# Designing a minibinder for nucleoside deoxyribosyltransferase

The target is nucleoside deoxyribosyltransferase.

Target sequence: MSGTHQGSSPWHPRFNNQVTLGDTVANQGMFPTPHVYVASSWRNQFQPNVVQALRVAGYSVYDFKNPNGEKGFAWSDIVDDNHDSVSTTEYLDIIAHPLADKGFQRDMNALFASDIVVLVLPCERDAHLELGWAVGAGKQTHILLDNPCKASLMYKMVDFIHPTLEDLLVTLGDADA

Starting binder: SKLKRIRKIIIAIALVYLKVRKMKNEVKKEGDDEELYEFLKKEEKDLEEILEKLYKIRDKLQQ

Backbone model:
């Protein structure tokens, strides 16, 4: 039984003033700037093209599907096929699993180190949480819409909303001063 | 600024590169024009080399 759902995570923006700049700044010196975190879903078939386009445009990109060239976190590493429908007790157990902790920490480290966060639709709740955190943390935020798209009022908090990959890339070039 | 200028140039060339690559892949998929495919493949490679030089220019401006 995990019971570890407290809000004491070091990544909570209200309380996370203890993350050392040395860890983040030293690693940022190894990447072309600015650094882009791409938030999307495993099922998004267009996300790899977006990652590649950003890299061709000269950006350092964190790809959660292939973090640092390795396989990203997958719920199938902990549960076979039903993480979309588990009991609340089972959820508390699986979210406390060491592999979930490792995957979460790796993605949050990348998100914290980023300068820009791009949400690539379609995607689910986790990517939206990452984008919302980025807005609250003062990162430059972008949404690349799917077509057709679903109306969402809260997307108004994001700095830029793009109908096409071309528009995203042009805007990135204009916004970098 | 010089940095903003080079980044805009990189974006413009990147967009051309991505379109050339898409056209190359479409021509290969249809398989009916080997000469056009080889031309687009050559152009794709040349654009990659241009982008690599532009990245180096950008990197020097950031130092």
């Amino acid at each position: 039984m995990s019971g570890t759902h407290q809000g004491s995570s070091p990544w909570h923006p209200r309380f996370n003033n203890q993350v050392t700049l040395g860890d983040t700044v030293a690693n940022q010196g190894m990447f072309p700037t600015p650094h882009v975190y791409v938030a999307s879903s495993w099922r998004n078939q267009f996300q790899p093209n977006v990652v590649q386009a950003l890299r061709v445009a000269g950006y350092s990109v964190y790809d959660f599907k292939n973090p640092n060239g390795e396989k990203g976190f997958a719920w199938s590493d902990i549960v076979d096929d039903n993480h979309d429908s588990v009991s609340t007790t089972e959820y508390l157990d699986i979210i406390a699993h060491p592999l979930a902790d490792k995957g979460f920490q790796r993605d949050m480290n990348a998100l914290f180190a980023s300068d820009i966060v791009v949400l690539v639709l379609p995607c689910e709740r986790d990517a939206h949480l990452e984008l919302g955190w980025a807005v609250g943390a003062g990162k430059q935020t972008h949404i690349l819409l799917d077509n057709p798209c679903k109306a969402s009022l809260m997307y108004k908090m994001v700095d830029f909303i793009h109908p096409t990959l071309e528009d995203l890339l042009v805007t990135l070039g204009d916004a970098d001063a | 600024s010089k940095l903003k200028r080079i980044r805009k140039i990189i974006i413009a060339i990147a967009l051309v590169y991505l379109k050339v690559r898409k056209m190359k892949n479409e021509v290969k998929k249809e398989g009916d024009d080997e000469e056009l495919y080889e031309f687009l493949k050559k152009e794709e490679k040349d654009l990659e080399e241009i982008l690599e030089k532009l990245y180096k220019i950008r990197d020097k401006l950031q130092q």

All structures and binding outcomes here are computed predictions, not measurements.

## The first helix and its neighbours

Does the binder hold tighter or looser with K to R at position 8, I to V at 11 and K to E at 29? Neither: predicted affinity is about the same, so the starting design remains the reference. R8 keeps the salt bridge to target D174, the smaller V11 still meets target L169, and position 29 stays off the interface.

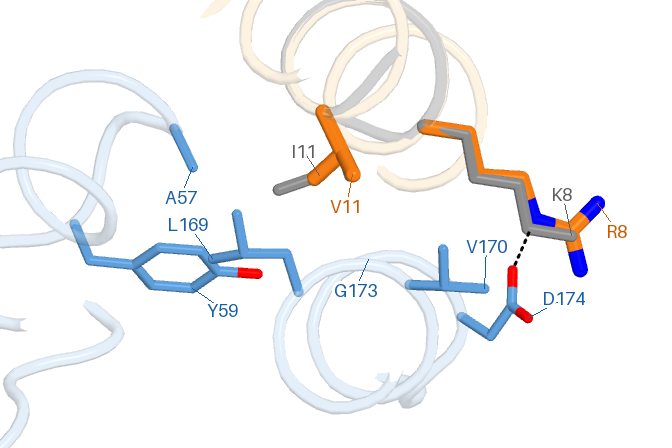
Binder K to R at 8 and I to V at 11 near target D174 and L169, with old side chains gray, new ones orange and target residues blue. In every panel, a dashed line is a polar contact in that particular model; the discussion ignores those that don't recur across predictions.

How does binding shift with A to T at position 14, R to K at 21 and R to D at 58? The prediction drops steeply, and the binder sits differently. A14 nestles against target V56 and A57, whereas the branched T14 only grazes target N49. K21 trades a hydrogen bond with target Q52 for contact with F46, and D58 loses the hydrogen bond to the target's G58 backbone.

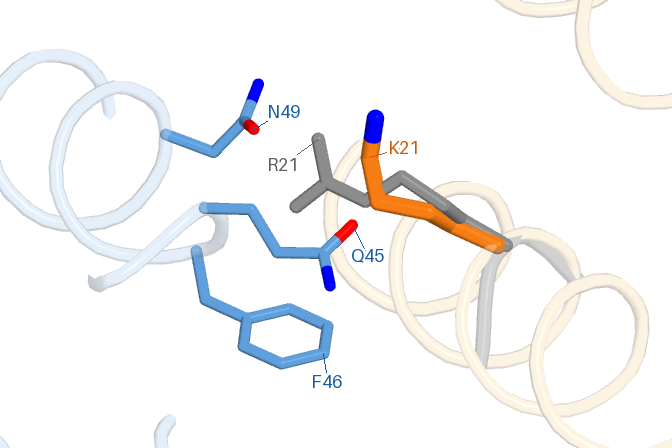
Binder R to K at 21, overlaid on the new pose, near target Q45, F46 and N49.

Should we adopt L to Y at position 15, L to H at 18 and R to Y at 21? No, predicted binding is far worse. No reliable pose emerges to explain it, though rings may fit poorly where the leucines meet target E166, L169 and A53.

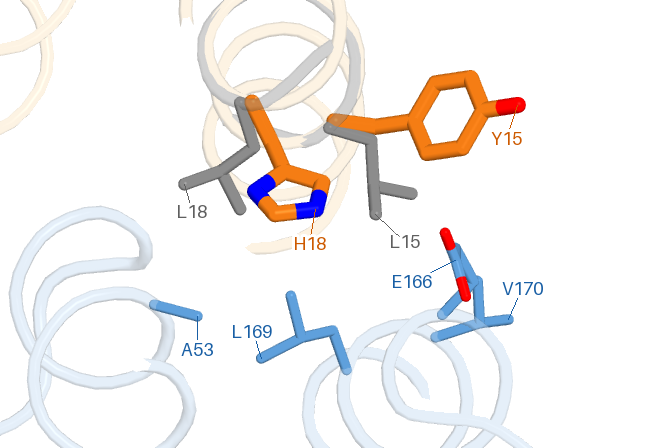
Binder L to Y at 15 and L to H at 18, placed on the reference pose near target A53, E166 and L169.

How would L to I at position 15, R to N at 21 and K to F at 41 change the interaction? They are predicted to strengthen it, and this variant becomes the reference. I15 keeps leucine's contacts with target E166 and L169. N21 gives up target Q52, so that hydrogen bond appears dispensable, and position 41 makes no steady contact either way. The gain may lie elsewhere: binder K19 forms a salt bridge with target E166, while binder K4 and R58 reach target A177 and T33.

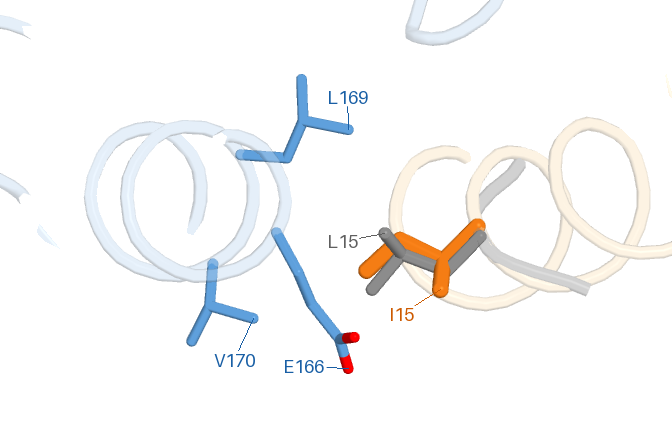
Binder L to I at 15 beside target E166, L169 and V170.

Would K to F at position 8, I to L at 15 and L to M at 51 disrupt binding? Yes, severely, in the model. Uncharged F8 cannot form the salt bridge with target D174, and L15 touches target E166 but not L169. Closer contact between M51 and target V56 evidently fails to compensate.

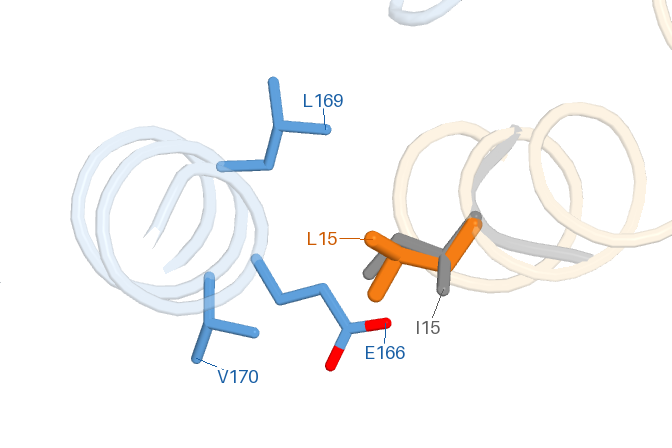
Binder I to L at 15, overlaid on the new pose, near target E166 and L169.

Do R to K at position 7, K to M at 19 and Y to W at 55 improve the fit? No, predicted binding worsens. K7 leaves target P34 for a salt bridge with D176, and W55 keeps the hydrogen bond to the target's V56 backbone. But neutral M19 loses the salt bridge to target E166, and binder I15 slips off target L169; these losses may outweigh the gains.

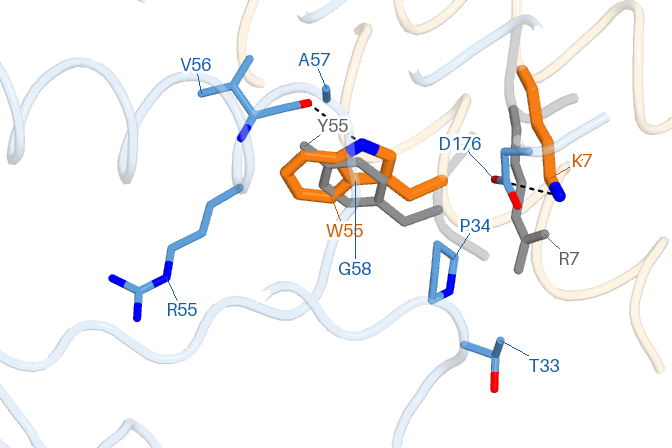
Binder R to K at 7 and Y to W at 55 near target P34, V56, G58 and D176.

## Contacts along both helices

Is binding tighter or looser with K to L at position 4, L to F at 51 and R to F at 58? Much looser, by prediction, with no dependable pose. Possible costs include removing a positive charge near target D174 and the side chain that hydrogen-bonds to the target's G58 backbone.

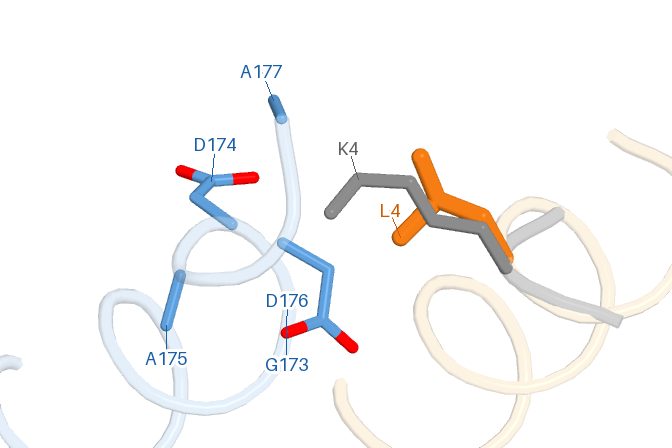
Binder K to L at 4, placed on the reference pose near target D174 and A177.

Which way does binding move with I to Q at position 15, L to M at 18 and R to I at 58? Sharply downward, the model says. Polar Q15 hydrogen-bonds to the target's E166 backbone but gives up hydrophobic contact with L169. M18 keeps target A53 and adds Q52, while I58 loses target T33 and G58. Binder R7 gains a salt bridge to target D176 as binder K19 loses its own to E166.

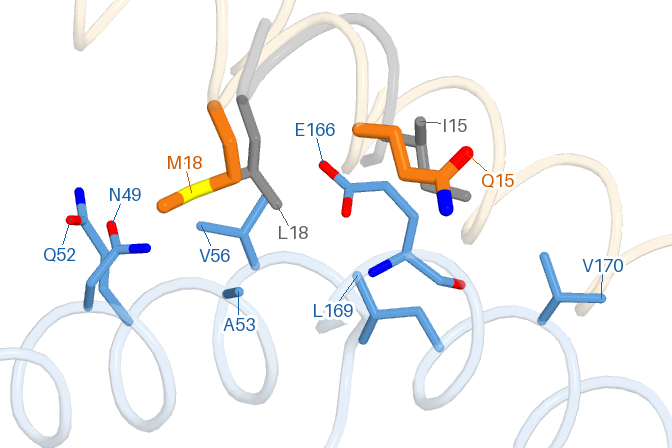
Binder I to Q at 15 and L to M at 18 near target Q52, A53, E166 and L169.

Are K to Q at position 8, Y to A at 17 and Y to H at 55 worth keeping? No, they are expected to weaken binding. Q8 reduces the salt bridge with target D174 to a hydrogen bond, and A17 no longer reaches target V56. H55 preserves the bond to that valine's backbone, so the other substitutions are likelier causes.

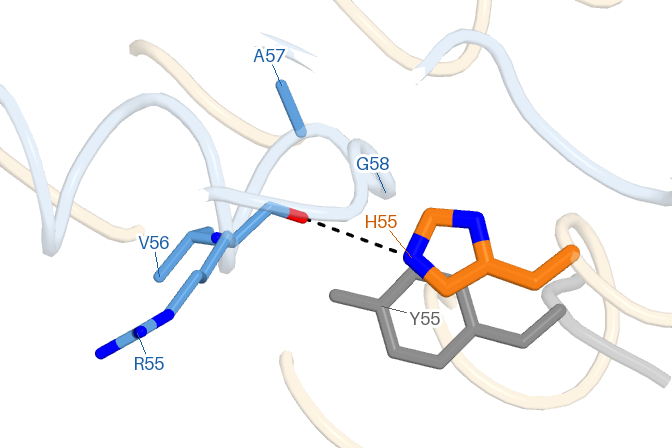
Binder Y to H at 55 beside target V56 and G58.

What would R to Y at position 7, I to F at 11 and K to R at 19 do to the interaction? They are predicted to weaken it greatly. The pose is too uncertain to say why, though aromatic rings replace the side chains that meet target P34 and L169.

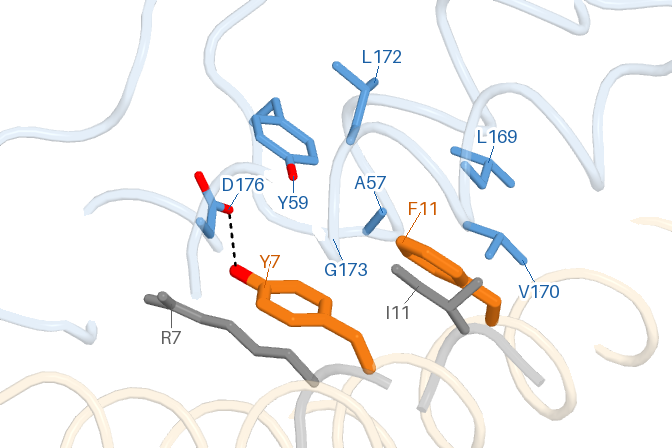
Binder R to Y at 7 and I to F at 11 near target Y59, L169 and D176.

Would binding suffer from K to M at position 8, A to Y at 14 and L to T at 18? Yes, modelled binding falls heavily, and no pose is trustworthy. M8 has no charge to offer target D174, Y14 may crowd target V56 and A57, and T18 has less reach toward target A53.

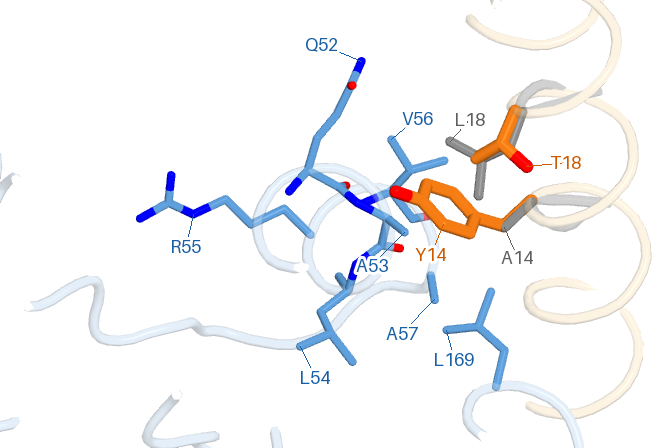
Binder A to Y at 14 and L to T at 18, placed on the reference pose near target A53, V56 and A57.

## The second helix and the central contacts

Do E to A at position 48, E to L at 52 and D to A at 59 improve complementarity? Yes, predicted binding improves greatly, and this variant becomes the reference. None of these acidic residues had a steady target contact. Now A48 meets target L21 and L52 meets target Q28, while A59 stays free.

The pose shifts, bringing binder E44 against target L21, and binder L51 and Y55 against target V25. Binder R58 and Q62 leave target T33 and P32 for F31. Shedding charge plausibly lets the second helix settle on this largely hydrophobic patch, though the round cannot credit any one substitution.

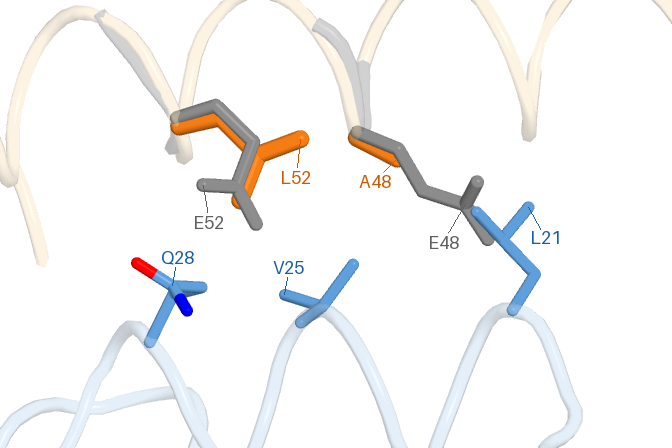
Binder E to A at 48 and E to L at 52, overlaid on the new pose, near target L21, V25 and Q28.

Is the hold tighter or looser with A to F at position 14, Y to M at 55 and Q to R at 62? Far looser, as computed, without a credible pose. F14 may be too large beside target V56 and A57. M55 lacks tyrosine's hydroxyl for bonding to the target's V56 backbone, and its ring for covering V25, Q28 and G29.

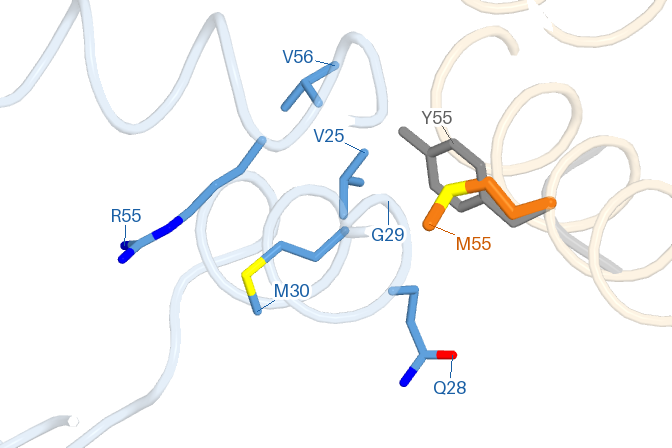
Binder Y to M at 55, placed on the reference pose near target V25, Q28, G29 and V56.

How does binding respond to I to M at position 10, I to A at 11 and Y to K at 37? The prediction plunges, and the pose is unresolved. The isoleucines cover target A57, Y59 and L169, so shrinking position 11 may leave a gap.

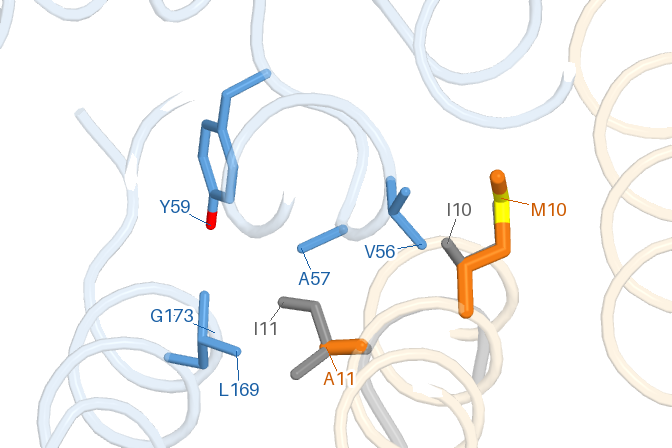
Binder I to M at 10 and I to A at 11, placed on the reference pose near target A57, Y59 and L169.

Should K to H at position 8, I to F at 11 and K to D at 28 go forward? No, predicted binding is much poorer. H8 loses the salt bridge to target D174, and D28 touches target S2. F11 spreads onto target A57 and G173, but the pose shifts, separating binder I10 from target A57 and binder I15 from target E166. A bigger side chain may displace its neighbours.

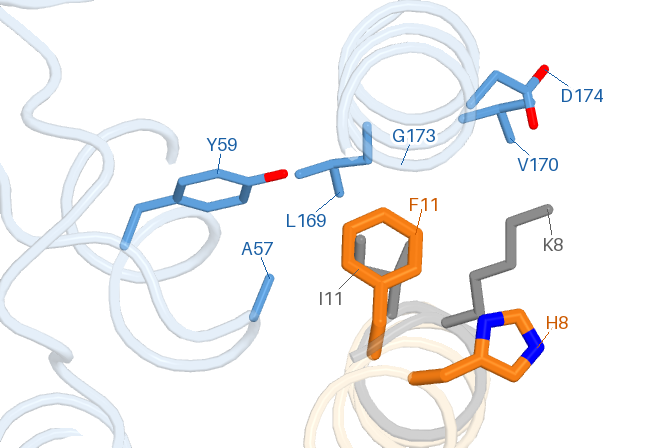
Binder K to H at 8 and I to F at 11 near target A57, Y59, L169 and D174.

How would R to H at position 7, I to H at 15 and Y to W at 37 affect the interaction? They would weaken it greatly, by prediction. In a shifted pose, H7 leaves the target's T33 backbone for those of L169 and G173, and W37 finds target H12 and P13. Meanwhile H15 loses target L169, and the salt bridges from binder K8 and K19 vanish, which probably outweighs the new contacts.

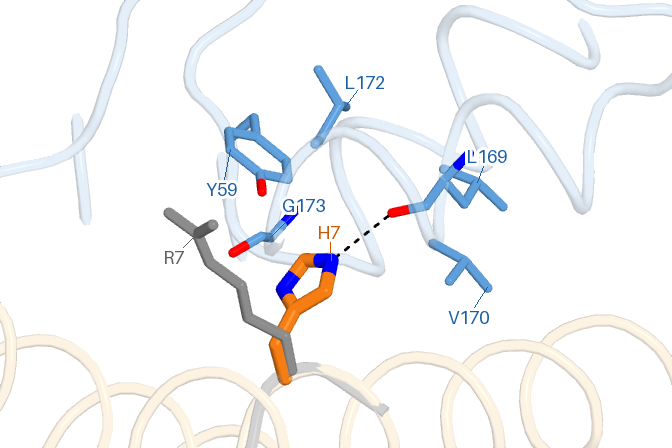
Binder R to H at 7, overlaid on the new pose, near target Y59, L169 and G173.

Would Y to F at position 37, R to H at 58 and Q to W at 62 disrupt binding? Yes, drastically, according to the model, which settles on no convincing pose. The shorter H58 may miss arginine's hydrogen bond to the target's G29 backbone, and W62 may crowd target F31.

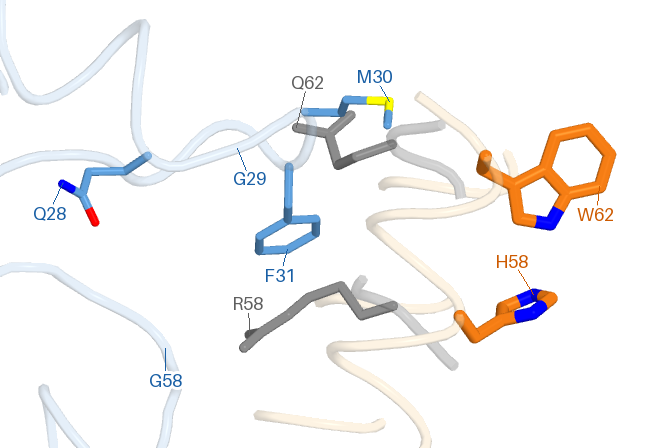
Binder R to H at 58 and Q to W at 62 near target G29 and F31.

Do I to L at position 15, E to M at 34 and L to E at 51 make a better match? No, computed binding is far worse and the pose uncertain. The starting design accommodates L15, so suspicion falls more on E51, which puts a charge where leucine meets the hydrophobic target V25.

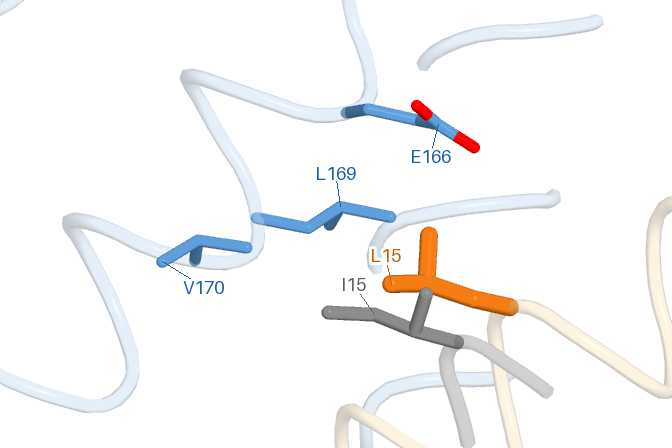
Binder I to L at 15 near target E166, L169 and V170.

Is binding tighter or looser with K to R at position 28, A to E at 48 and L to F at 52? Predicted binding is looser. R28 stays off the interface and E48 still touches target L21, but F52 moves from target Q28 to L21 and T24. As the pose shifts, binder E44, L51 and Y55 lose target L21, V25 and Q28, respectively. Added bulk and charge may unseat the helix.

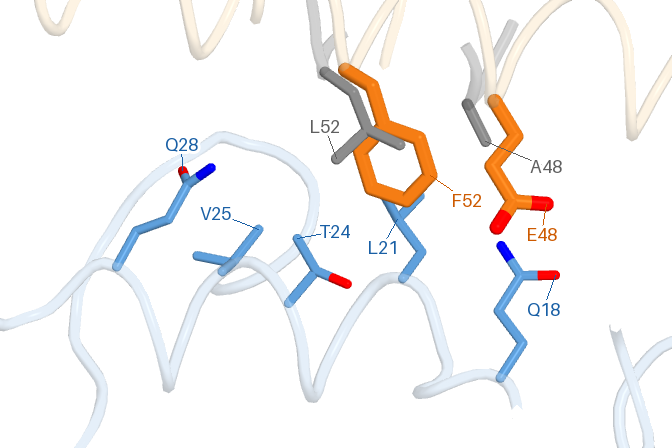
Binder A to E at 48 and L to F at 52 near target L21, T24, V25 and Q28.

## What the target wants

The best design carries I15, N21, F41, A48, L52 and A59. It is predicted to bind far better than the starting design, with a confidently modelled interface.

Final binder: SKLKRIRKIIIAIAIVYLKVNKMKNEVKKEGDDEELYEFLFKEEKDLAEILLKLYKIRAKLQQ

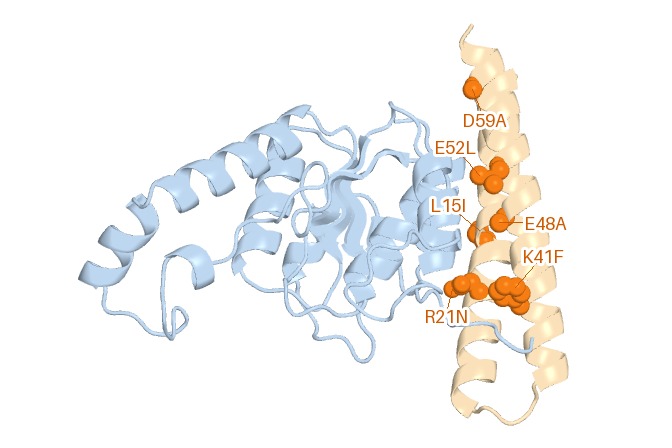
The final complex, with the target pale blue, the binder pale orange and side chains that differ from the start as orange spheres.

Because substitutions come in groups, each position's preference is an inference. On the binder's first helix, the predictions favor aliphatic residues at 10, 11, 15 and 18, a small alanine at 14 and tyrosine at 17, together covering target A53, V56, A57, Y59 and L169. They also favor positive charges at binder positions 8 and 19, paired with target D174 and E166.

On the second helix, they favor binder A48, L51 and L52 against target L21, V25 and Q28. Binder Y55 and R58 supply hydrogen bonds to the target backbone, and binder R58 and Q62 rest against target F31.

The predictions argue against enlarging binder position 14, putting rings at 11 or 15, removing the charges at 8 and 19, replacing R58, or placing acidic side chains at 48, 51 and 52. They favor preserving the fit of both helices over adding contacts that displace existing ones.